The target is a Metallibacterium sp. protein containing an antitoxin Xre/MbcA/ParS-like toxin-binding domain: MNAVAIEAGLGIFENVGRVLGMRVRSEEDILRATSRGLPVRAYNKADKLFGFPAGLIGSATTIRRRQENNAPLSRAESEALVRVLRVFAEAAQLYGDDAKAIAWMKRPAKYLDGRPPVSPLALSATDSGARLMEAQITKTAYGMPG

The starting design is a 72-residue minibinder: SMKEELEKILKMLEAETISSEDQVQVNIVVGIAANRLGNKEAEEIGFDFSSGKVSKERMKREVKKLIRELDQ

This is the structural model for those sequences.
């Protein structure tokens, strides 16, 4: 019962890996990859899909320099990228459609009391924002399986 | 079930205030339901509600319409 719930994230890892162009099967894979720094080609692949705003994963200047030098992302940049991709993978699984999940992630909404509208994409680059999005997606998935 | 989740959303919309967590639920549940029913208009109205462009009363009417679509 709870053991099955612990295994429920296997499709999530595969989807994160698909976007990064990397083999990802576990939390350990993510930990090792982010600790080394994700290759810049993984950033480029994700950026092509989402069109990241400047500063979301890293500053425009820093990211351009990494691209020119084929240098890995920093650990912090890698962790932000993975947080975004986890939320995407969960949303895509729920929608059954990558394009719909991306569109949802990019649309601002009034998710925070007393604050201007903000997109799930912007929230997902932060730890607290990603946790909020993941919790709500998971809640919906349990209520609307299939 | 989709119907049960939409009924929960309707109750949230009937409340005097909607918490941030419930606003996320409104957006996600309406979006998923509209998508599965092929109702592109409802999907956009859900986003417009979440961005403040559509009133709570309009959103309630659209959720009731989605529930009726499921009952057919």
């Amino acid at each position: 019962m709870n053991a099955v719930a612990i295994e429920a994230g296997l499709g999530i890892f595969e989807n994160v890996g698909r976007v990064l162009g990397m083999r990802v099967r576990s939390e350990e894979d993510i930990l090792r990859a982010t600790s080394r720094g994700l290759p810049v080609r993984a950033y480029n692949k994700a950026d092509k899909l989402f069109g990241f705003p400047a500063g979301l994963i890293g500053s425009a200047t820093t990211i351009r320099r990494r691209q020119e030098n084929n240098a890995p992302l920093s650990r912090a940049e890698s962790e932000a990228l993975v947080r975004v991709l986890r939320v995407f993978a969960e949303a895509a699984q729920l929608y059954g459609d990558d394009a719909k999940a991306i569109a949802w992630m990019k649309r601002p909404a009034k998710y925070l009391d007393g604050r201007p509208p903000v997109s799930p994409l912007a929230l997902s680059a932060t730890d607290s924002g990603a946790r909020l999005m993941e919790a709500q997606i998971t809640k919906t998935a349990y209520g609307m399986p299939g | 079930s989709m119907k049960e989740e939409l009924e929960k959303i309707l109750k949230m919309l009937e409340a005097e205030t909607i918490s941030s967590e419930d606003q996320v639920q409104v957006n996600i549940v309406v979006g998923i339901a509209a998508n599965r029913l092929g109702n592109k208009e409802a999907e956009e109205i859900g986003f417009d509600f979440s961005s403040g462009k559509v009133s709570k009363e309009r959103m309630k009417r659209e959720v009731k319409k989605l529930i009726r679509e499921l009952d057919q």

The binder's second helix lies across a largely hydrophobic target patch that includes Leu94, Tyr95, Trp104, Ile137 and Thr140. Its first helix meets the target's tail around Met144, and its third faces target Lys100 and the loop beginning at Arg107. Throughout, residues numbered above 72 are the target's and the rest are the binder's.

All structures and binding effects here are computed, not measured, and may be mistaken. Each step mutates the parent sequence, meaning the best design so far, and is compared with it.

What does D48Y do in the third helix? The variant is predicted to bind much worse. Binder Asp48 only grazes target Arg107, and with tyrosine there the binder cannot be placed reliably. Losing a negative charge near the arginine may matter, but so light a contact explains little.

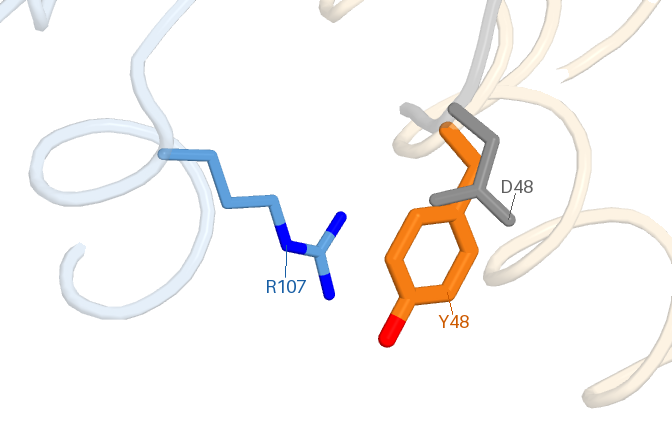
D48Y beside target Arg107, with the old side chain gray, the new one orange and the target residue blue. Here and below, any dashes link polar atoms that lie close in one sampled model; the text goes by what most predictions agree on, which may be fewer bonds.

How does Q25Y+I28L+I32V fare in the second helix? It is predicted to bind much better and becomes the parent sequence. Tyr25 gives up glutamine's hydrogen bonds to target Gln136 and Thr140 and rests against Lys139 and Thr140. Leu28 keeps isoleucine's partners and also reaches Leu94 and Tyr95, while Val32 preserves the contacts at its position. Better hydrophobic fit may outweigh the lost hydrogen bonds, including those of binder Asn27, but no single mutation can be credited.

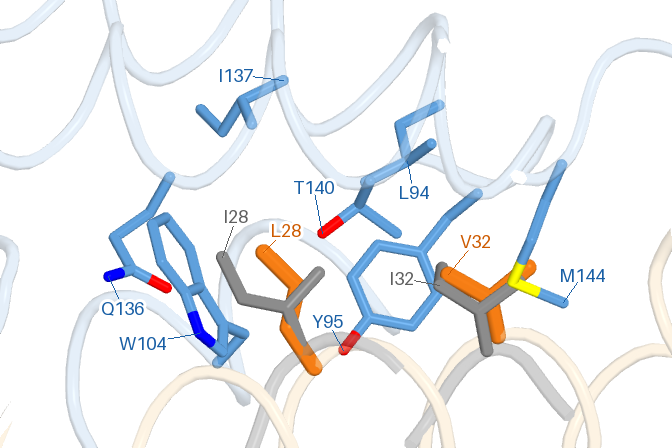
I28L+I32V among target Leu94, Tyr95, Trp104, Ile137 and Met144.

What follows from S20V+R36Y+S51M? Predicted binding is much worse. In the parent sequence, Ser20 hydrogen-bonds to target Asp113, which a valine side chain cannot do, while Arg36 and Ser51 merely brush the target. The variant has no dependable bound structure, so the cause stays open.

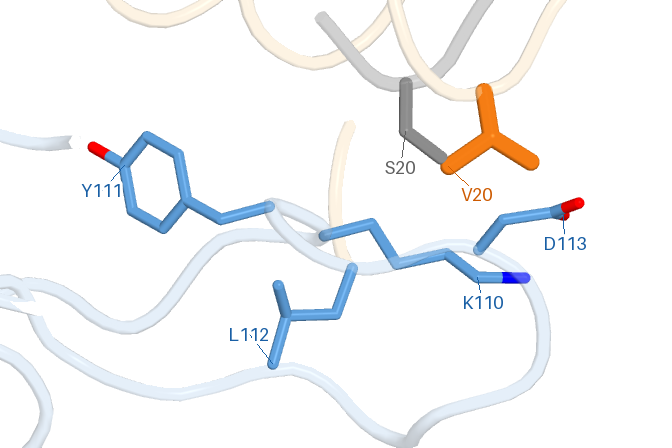
S20V beside target Lys110, Tyr111, Leu112 and Asp113.

Does E21L matter, near the start of the second helix? It is predicted to bind about the same and is not kept. Glu21 skims target Gln136 and Lys139, whereas leucine settles against Leu132. The loss of binder Ser1's backbone hydrogen bond to Gly143 may offset that hydrophobic contact.

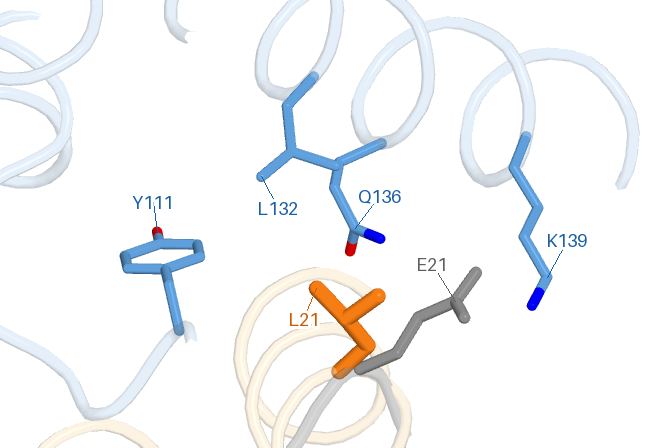
E21L with target Tyr111, Leu132, Gln136 and Lys139.

What happens with F47L in the third helix? This mutant is predicted to bind much worse. Phe47 lies against target Trp104 and Arg107, and the smaller leucine reaches only Arg107. It plausibly gives up the ring's packing without offering any new interaction in return.

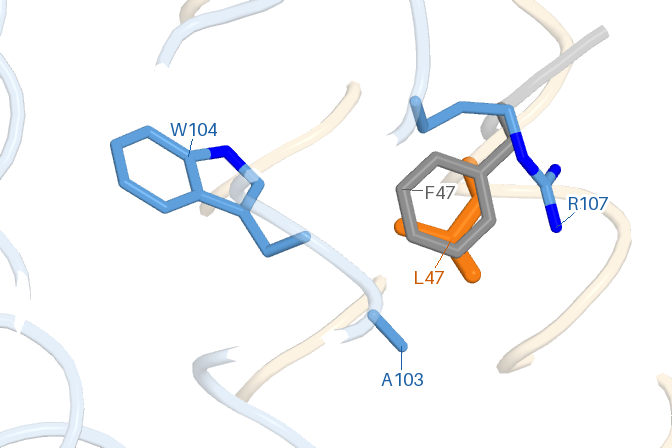
F47L near target Ala103, Trp104 and Arg107.

And F47E+S51M? The pair is predicted to bind better and is carried forward. Glu47 also loses target Trp104, but forms a salt bridge with Arg107, which gives up its bridges to binder Glu44 and Asp48. Met51 leans on the same arginine, where serine had only skirted the loop, and binder Val24 gains Leu132 and Met133. Charge pairing and added packing may together make up for the missing ring.

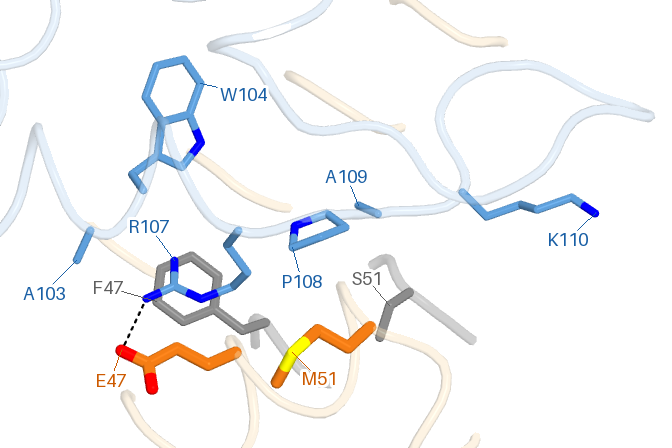
F47E+S51M with target Trp104 and the loop from Arg107 to Lys110.

Where does S1Q+N27Y lead? The design is predicted to bind much worse. Gln1 touches target Pro145 in place of Ser1's backbone hydrogen bond to Gly143. Tyr27 exchanges asparagine's hydrogen bond to Tyr111 for packing against Trp104, Arg107 and Ala109. Binder Val24 also loses Leu132 and Met133, so the bulky ring may unseat the helix, though the two mutations are not separated.

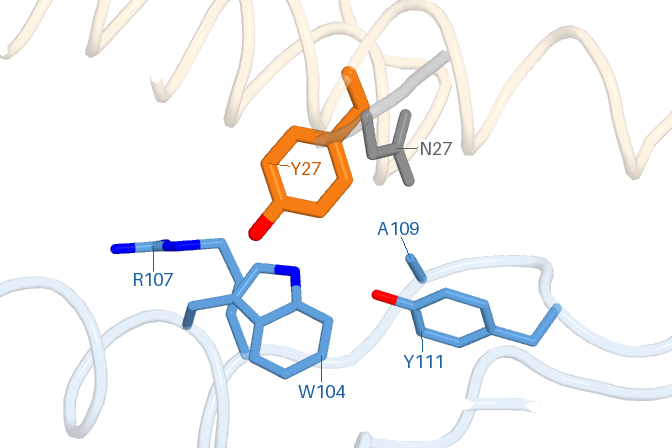
N27Y among target Trp104, Arg107, Ala109 and Tyr111.

What about E5Q+N27D, which alters charge more than shape? It too is predicted to bind much worse. Gln5 retains target Gly143 and Met144 and adds a hydrogen bond to the Lys139 backbone, while Asp27 still bonds to Tyr111. Although binder Met51 leaves Arg107, the contacts do not explain the drop. Partly burying a charge at position 27 is one possible cost.

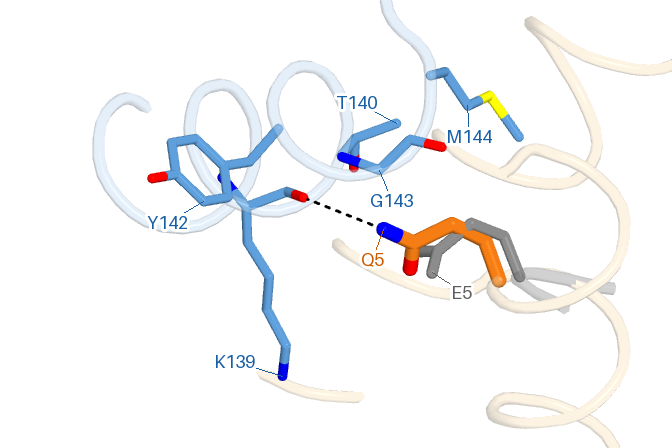
E5Q beside target Lys139, Gly143 and Met144.

How does the interface respond to V32W? The prediction is for much worse binding. Val32 nestles among target Leu94, Tyr95 and Met144, and with tryptophan no convincing complex emerges. A space that accepts valine or isoleucine is probably too small for an indole ring.

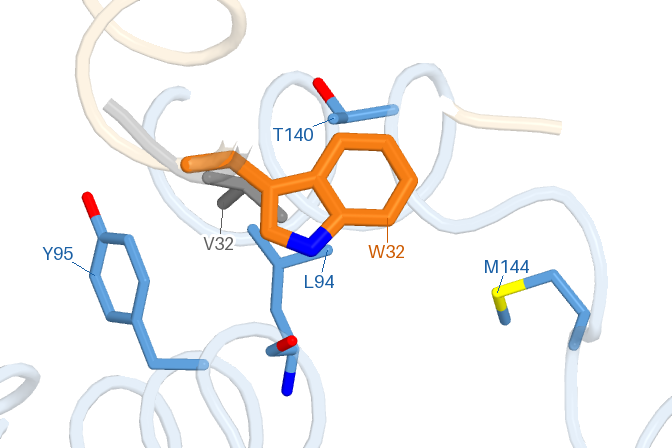
V32W among target Leu94, Tyr95, Thr140 and Met144.

What does Q23K do opposite the target's loop? This step is predicted to bind better, and the mutation joins the parent sequence. Lys23 keeps glutamine's packing against target Tyr111 and adds a salt bridge to Asp113, the likely source of the gain. Binder Asn27 also picks up a hydrogen bond to Trp104, and Ser50 a backbone one to Lys110, although Met51 loses Arg107.

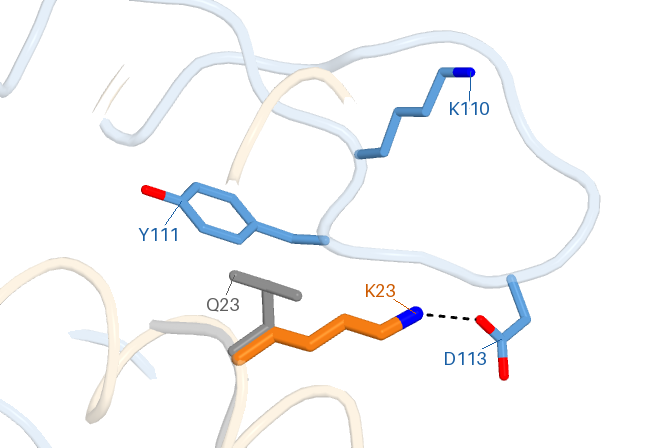
Q23K with target Lys110, Tyr111 and Asp113.

What comes of Y25H+V29D? Together they are predicted to make binding much worse. His25 hardly reaches target Lys139 and Thr140, on which tyrosine rests. Asp29 stays against Met144 and hydrogen-bonds to Thr140, but puts a charge where valine offered a nonpolar surface. Either change could be costly.

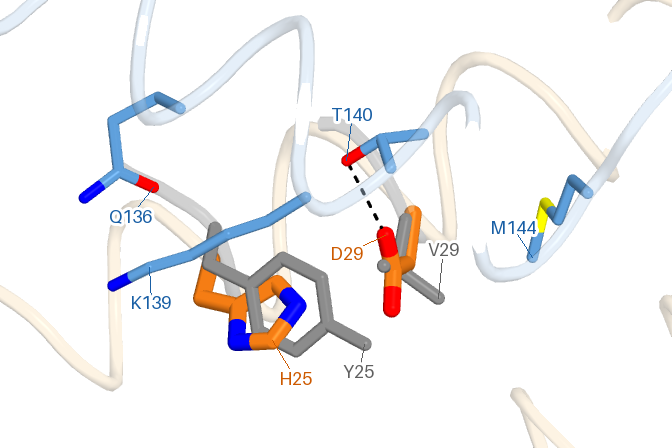
Y25H+V29D facing target Gln136, Lys139, Thr140 and Met144.

How does M2Q affect the first helix? The binder is predicted to bind much worse. Met2 lies against target Met144, whereas Gln2 finds no lasting partner. The binder shifts, and Ser1 and Glu5 lose their hold on the target's tail, suggesting that the methionine pair anchors this end.

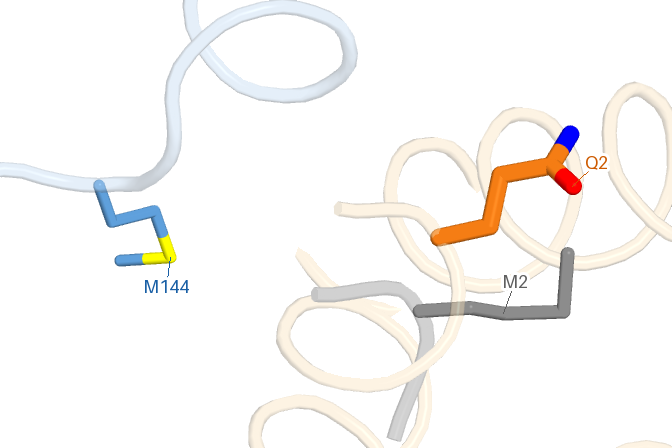
M2Q next to target Met144.

What is the effect of D22G+L28Y+R36Q? Much worse binding is predicted, with no trustworthy placement of the binder. In the parent sequence, Asp22 is peripheral, Leu28 sits among target Trp104, Gln136, Ile137 and Thr140, and Arg36 hydrogen-bonds to the Met144 backbone. Tyrosine may crowd the pocket, glutamine may fall short of the tail, and glycine may loosen the helix.

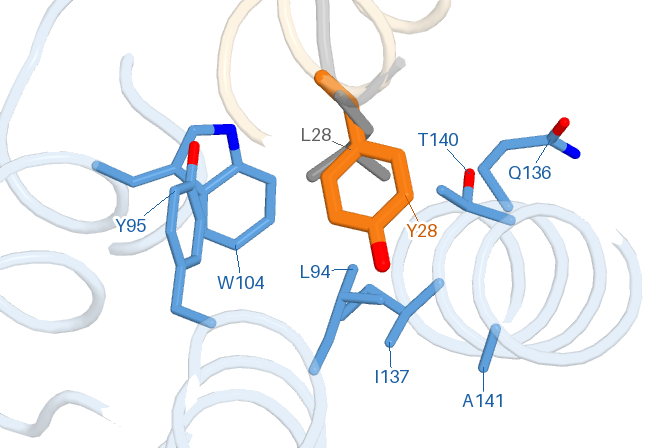
L28Y, overlaid on the parent sequence's pose, among target Trp104, Gln136, Ile137 and Thr140.

What if Y25W enlarges the aromatic ring? The variant is predicted to bind much worse. Tyr25 covers target Lys139 and Thr140, but tryptophan keeps only Lys139. Binder Val24, Asn27 and Arg36 also lose some packing, so the larger ring seems to disturb how the whole helix sits.

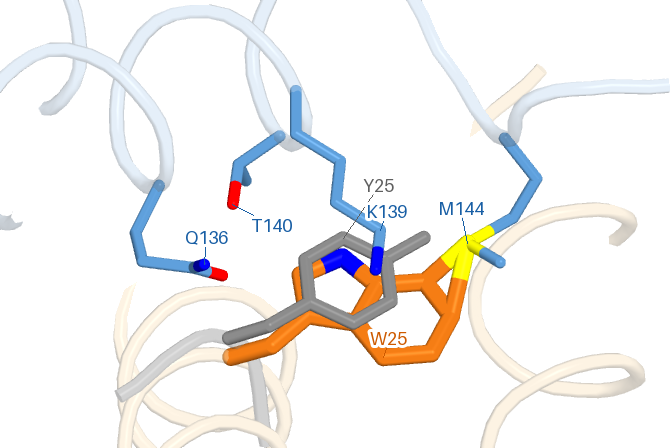
Y25W near target Gln136, Lys139, Thr140 and Met144.

How does E5Y+R36M turn out? Binding is predicted to be much worse, and the bound arrangement becomes uncertain. Glu5 and Arg36 both press on target Met144 in the parent sequence. Methionine cannot supply arginine's side-chain hydrogen bond, and tyrosine may fit poorly against the tail, but neither is tested alone.

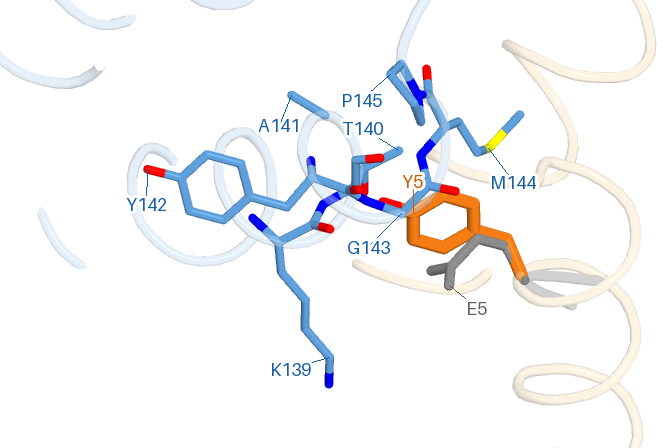
E5Y, overlaid on the parent sequence's pose, beside target Lys139 through Pro145.

Does S20K+E47D change the picture? Predicted binding is essentially level, and the parent sequence stands. Lys20 trades serine's hydrogen bond to the target's Tyr111 backbone for contact with Leu112. Asp47 keeps both the packing and the salt bridge with Arg107, suggesting that either acid can serve.

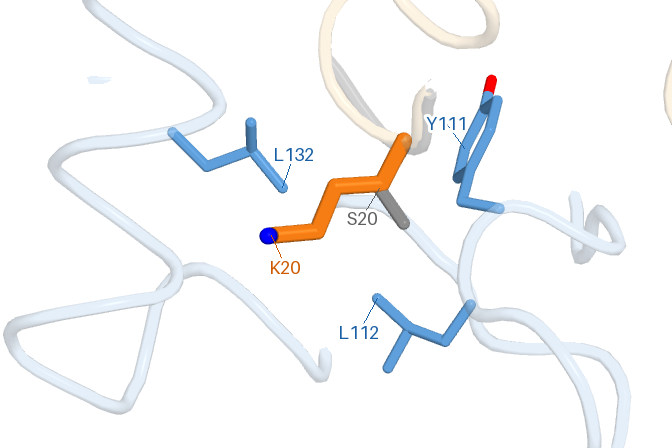
S20K with target Tyr111, Leu112 and Leu132.

What happens when V24M+V29Q lengthens two side chains? The result is predicted to bind much worse. Met24 loses valine's contact with target Met133, and position 29 moves from Met144 to Thr140. The first helix rearranges its contacts, with Met2 and Glu5 no longer packing against Met144. New ones from binder Glu5, Lys8 and Met12 apparently do not compensate.

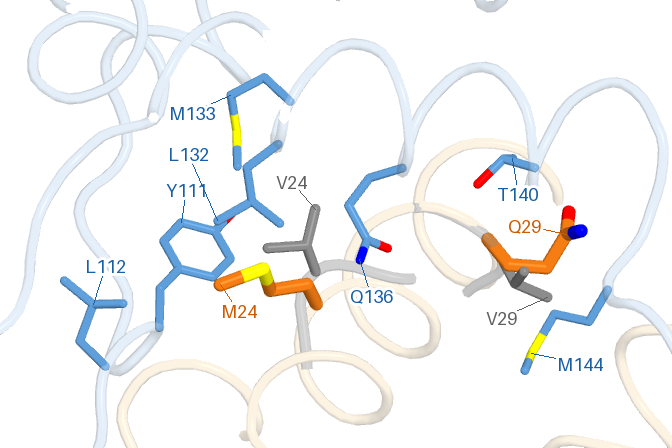
V24M+V29Q with target Tyr111, Leu132, Met133, Thr140 and Met144.

What does shortening an acid with E21D do? It leaves predicted binding about unchanged and is not adopted. Glu21 now rests on target Leu132, which aspartate only brushes. As leucine also makes little difference here, this position probably contributes little.

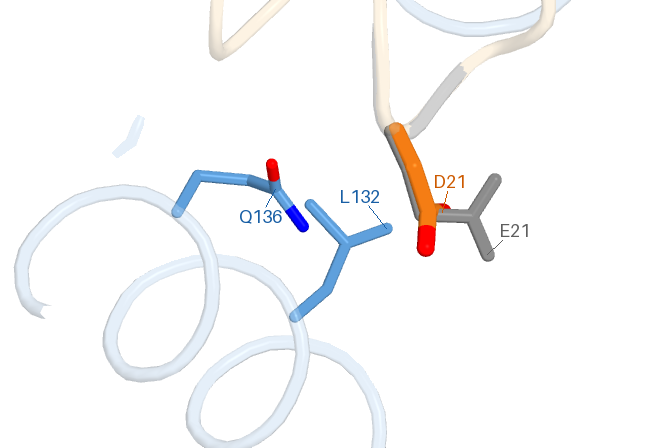
E21D beside target Leu132 and Gln136.

How does E5L+K23N+Y25Q compare? It is predicted to bind much worse. Leu5 adds contact with target Thr140, but Asn23 loses the Asp113 salt bridge and most of its contact with Tyr111. Gln25 hydrogen-bonds to Thr140 instead of packing against it, and binder Leu28, Val29 and Arg36 each lose an interaction. Undoing the lysine and tyrosine contacts plausibly outweighs anything leucine adds.

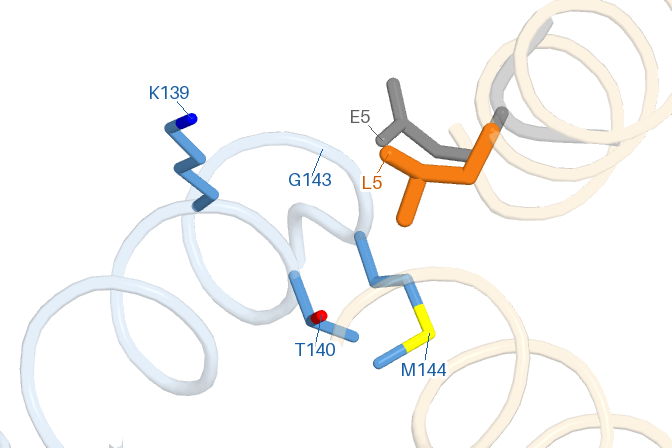
E5L with target Lys139, Thr140, Gly143 and Met144.

The best design overall carries Q23K+Q25Y+I28L+I32V+F47E+S51M and is predicted to bind much better than the start, with a confidently modelled interface: SMKEELEKILKMLEAETISSEDKVYVNLVVGVAANRLGNKEAEEIGEDFSMGKVSKERMKREVKKLIRELDQ

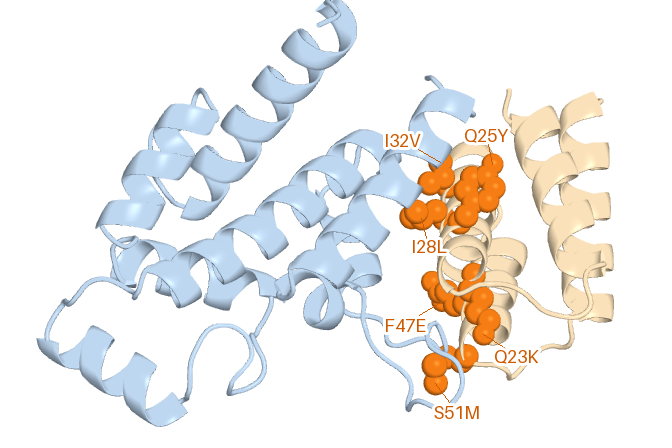
The final complex, with the target pale blue, the binder pale orange and the side chains that differ from the start as orange spheres.

Against this target, the predictions favor a second helix with compact hydrophobic side chains: Val24 against target Tyr111 and Met133, Leu28 against Trp104 and Ile137, Val29 against Met144, and Val32 against Leu94 and Tyr95. Beside them, binder Tyr25 covers Lys139 and Thr140, and the small, neutral Asn27 hydrogen-bonds to Trp104 and Tyr111.

Around that core they favor complementary charges, with binder Lys23 facing Asp113 and an acid at position 47 facing Arg107, the latter tested only alongside Met51. The target's tail is held by the binder's hydrophobic Met2, together with Ser1, Glu5 and Arg36, while position 21 appears tolerant.

The predictions disfavor tryptophan at binder position 25 or 32, glutamine at 2 and, in the backgrounds tried, leucine at 47 and tyrosine at 48. Large rings at 27 or 28, polar residues at 29 and replacements for Arg36 also look risky, though that evidence comes only from combined mutations.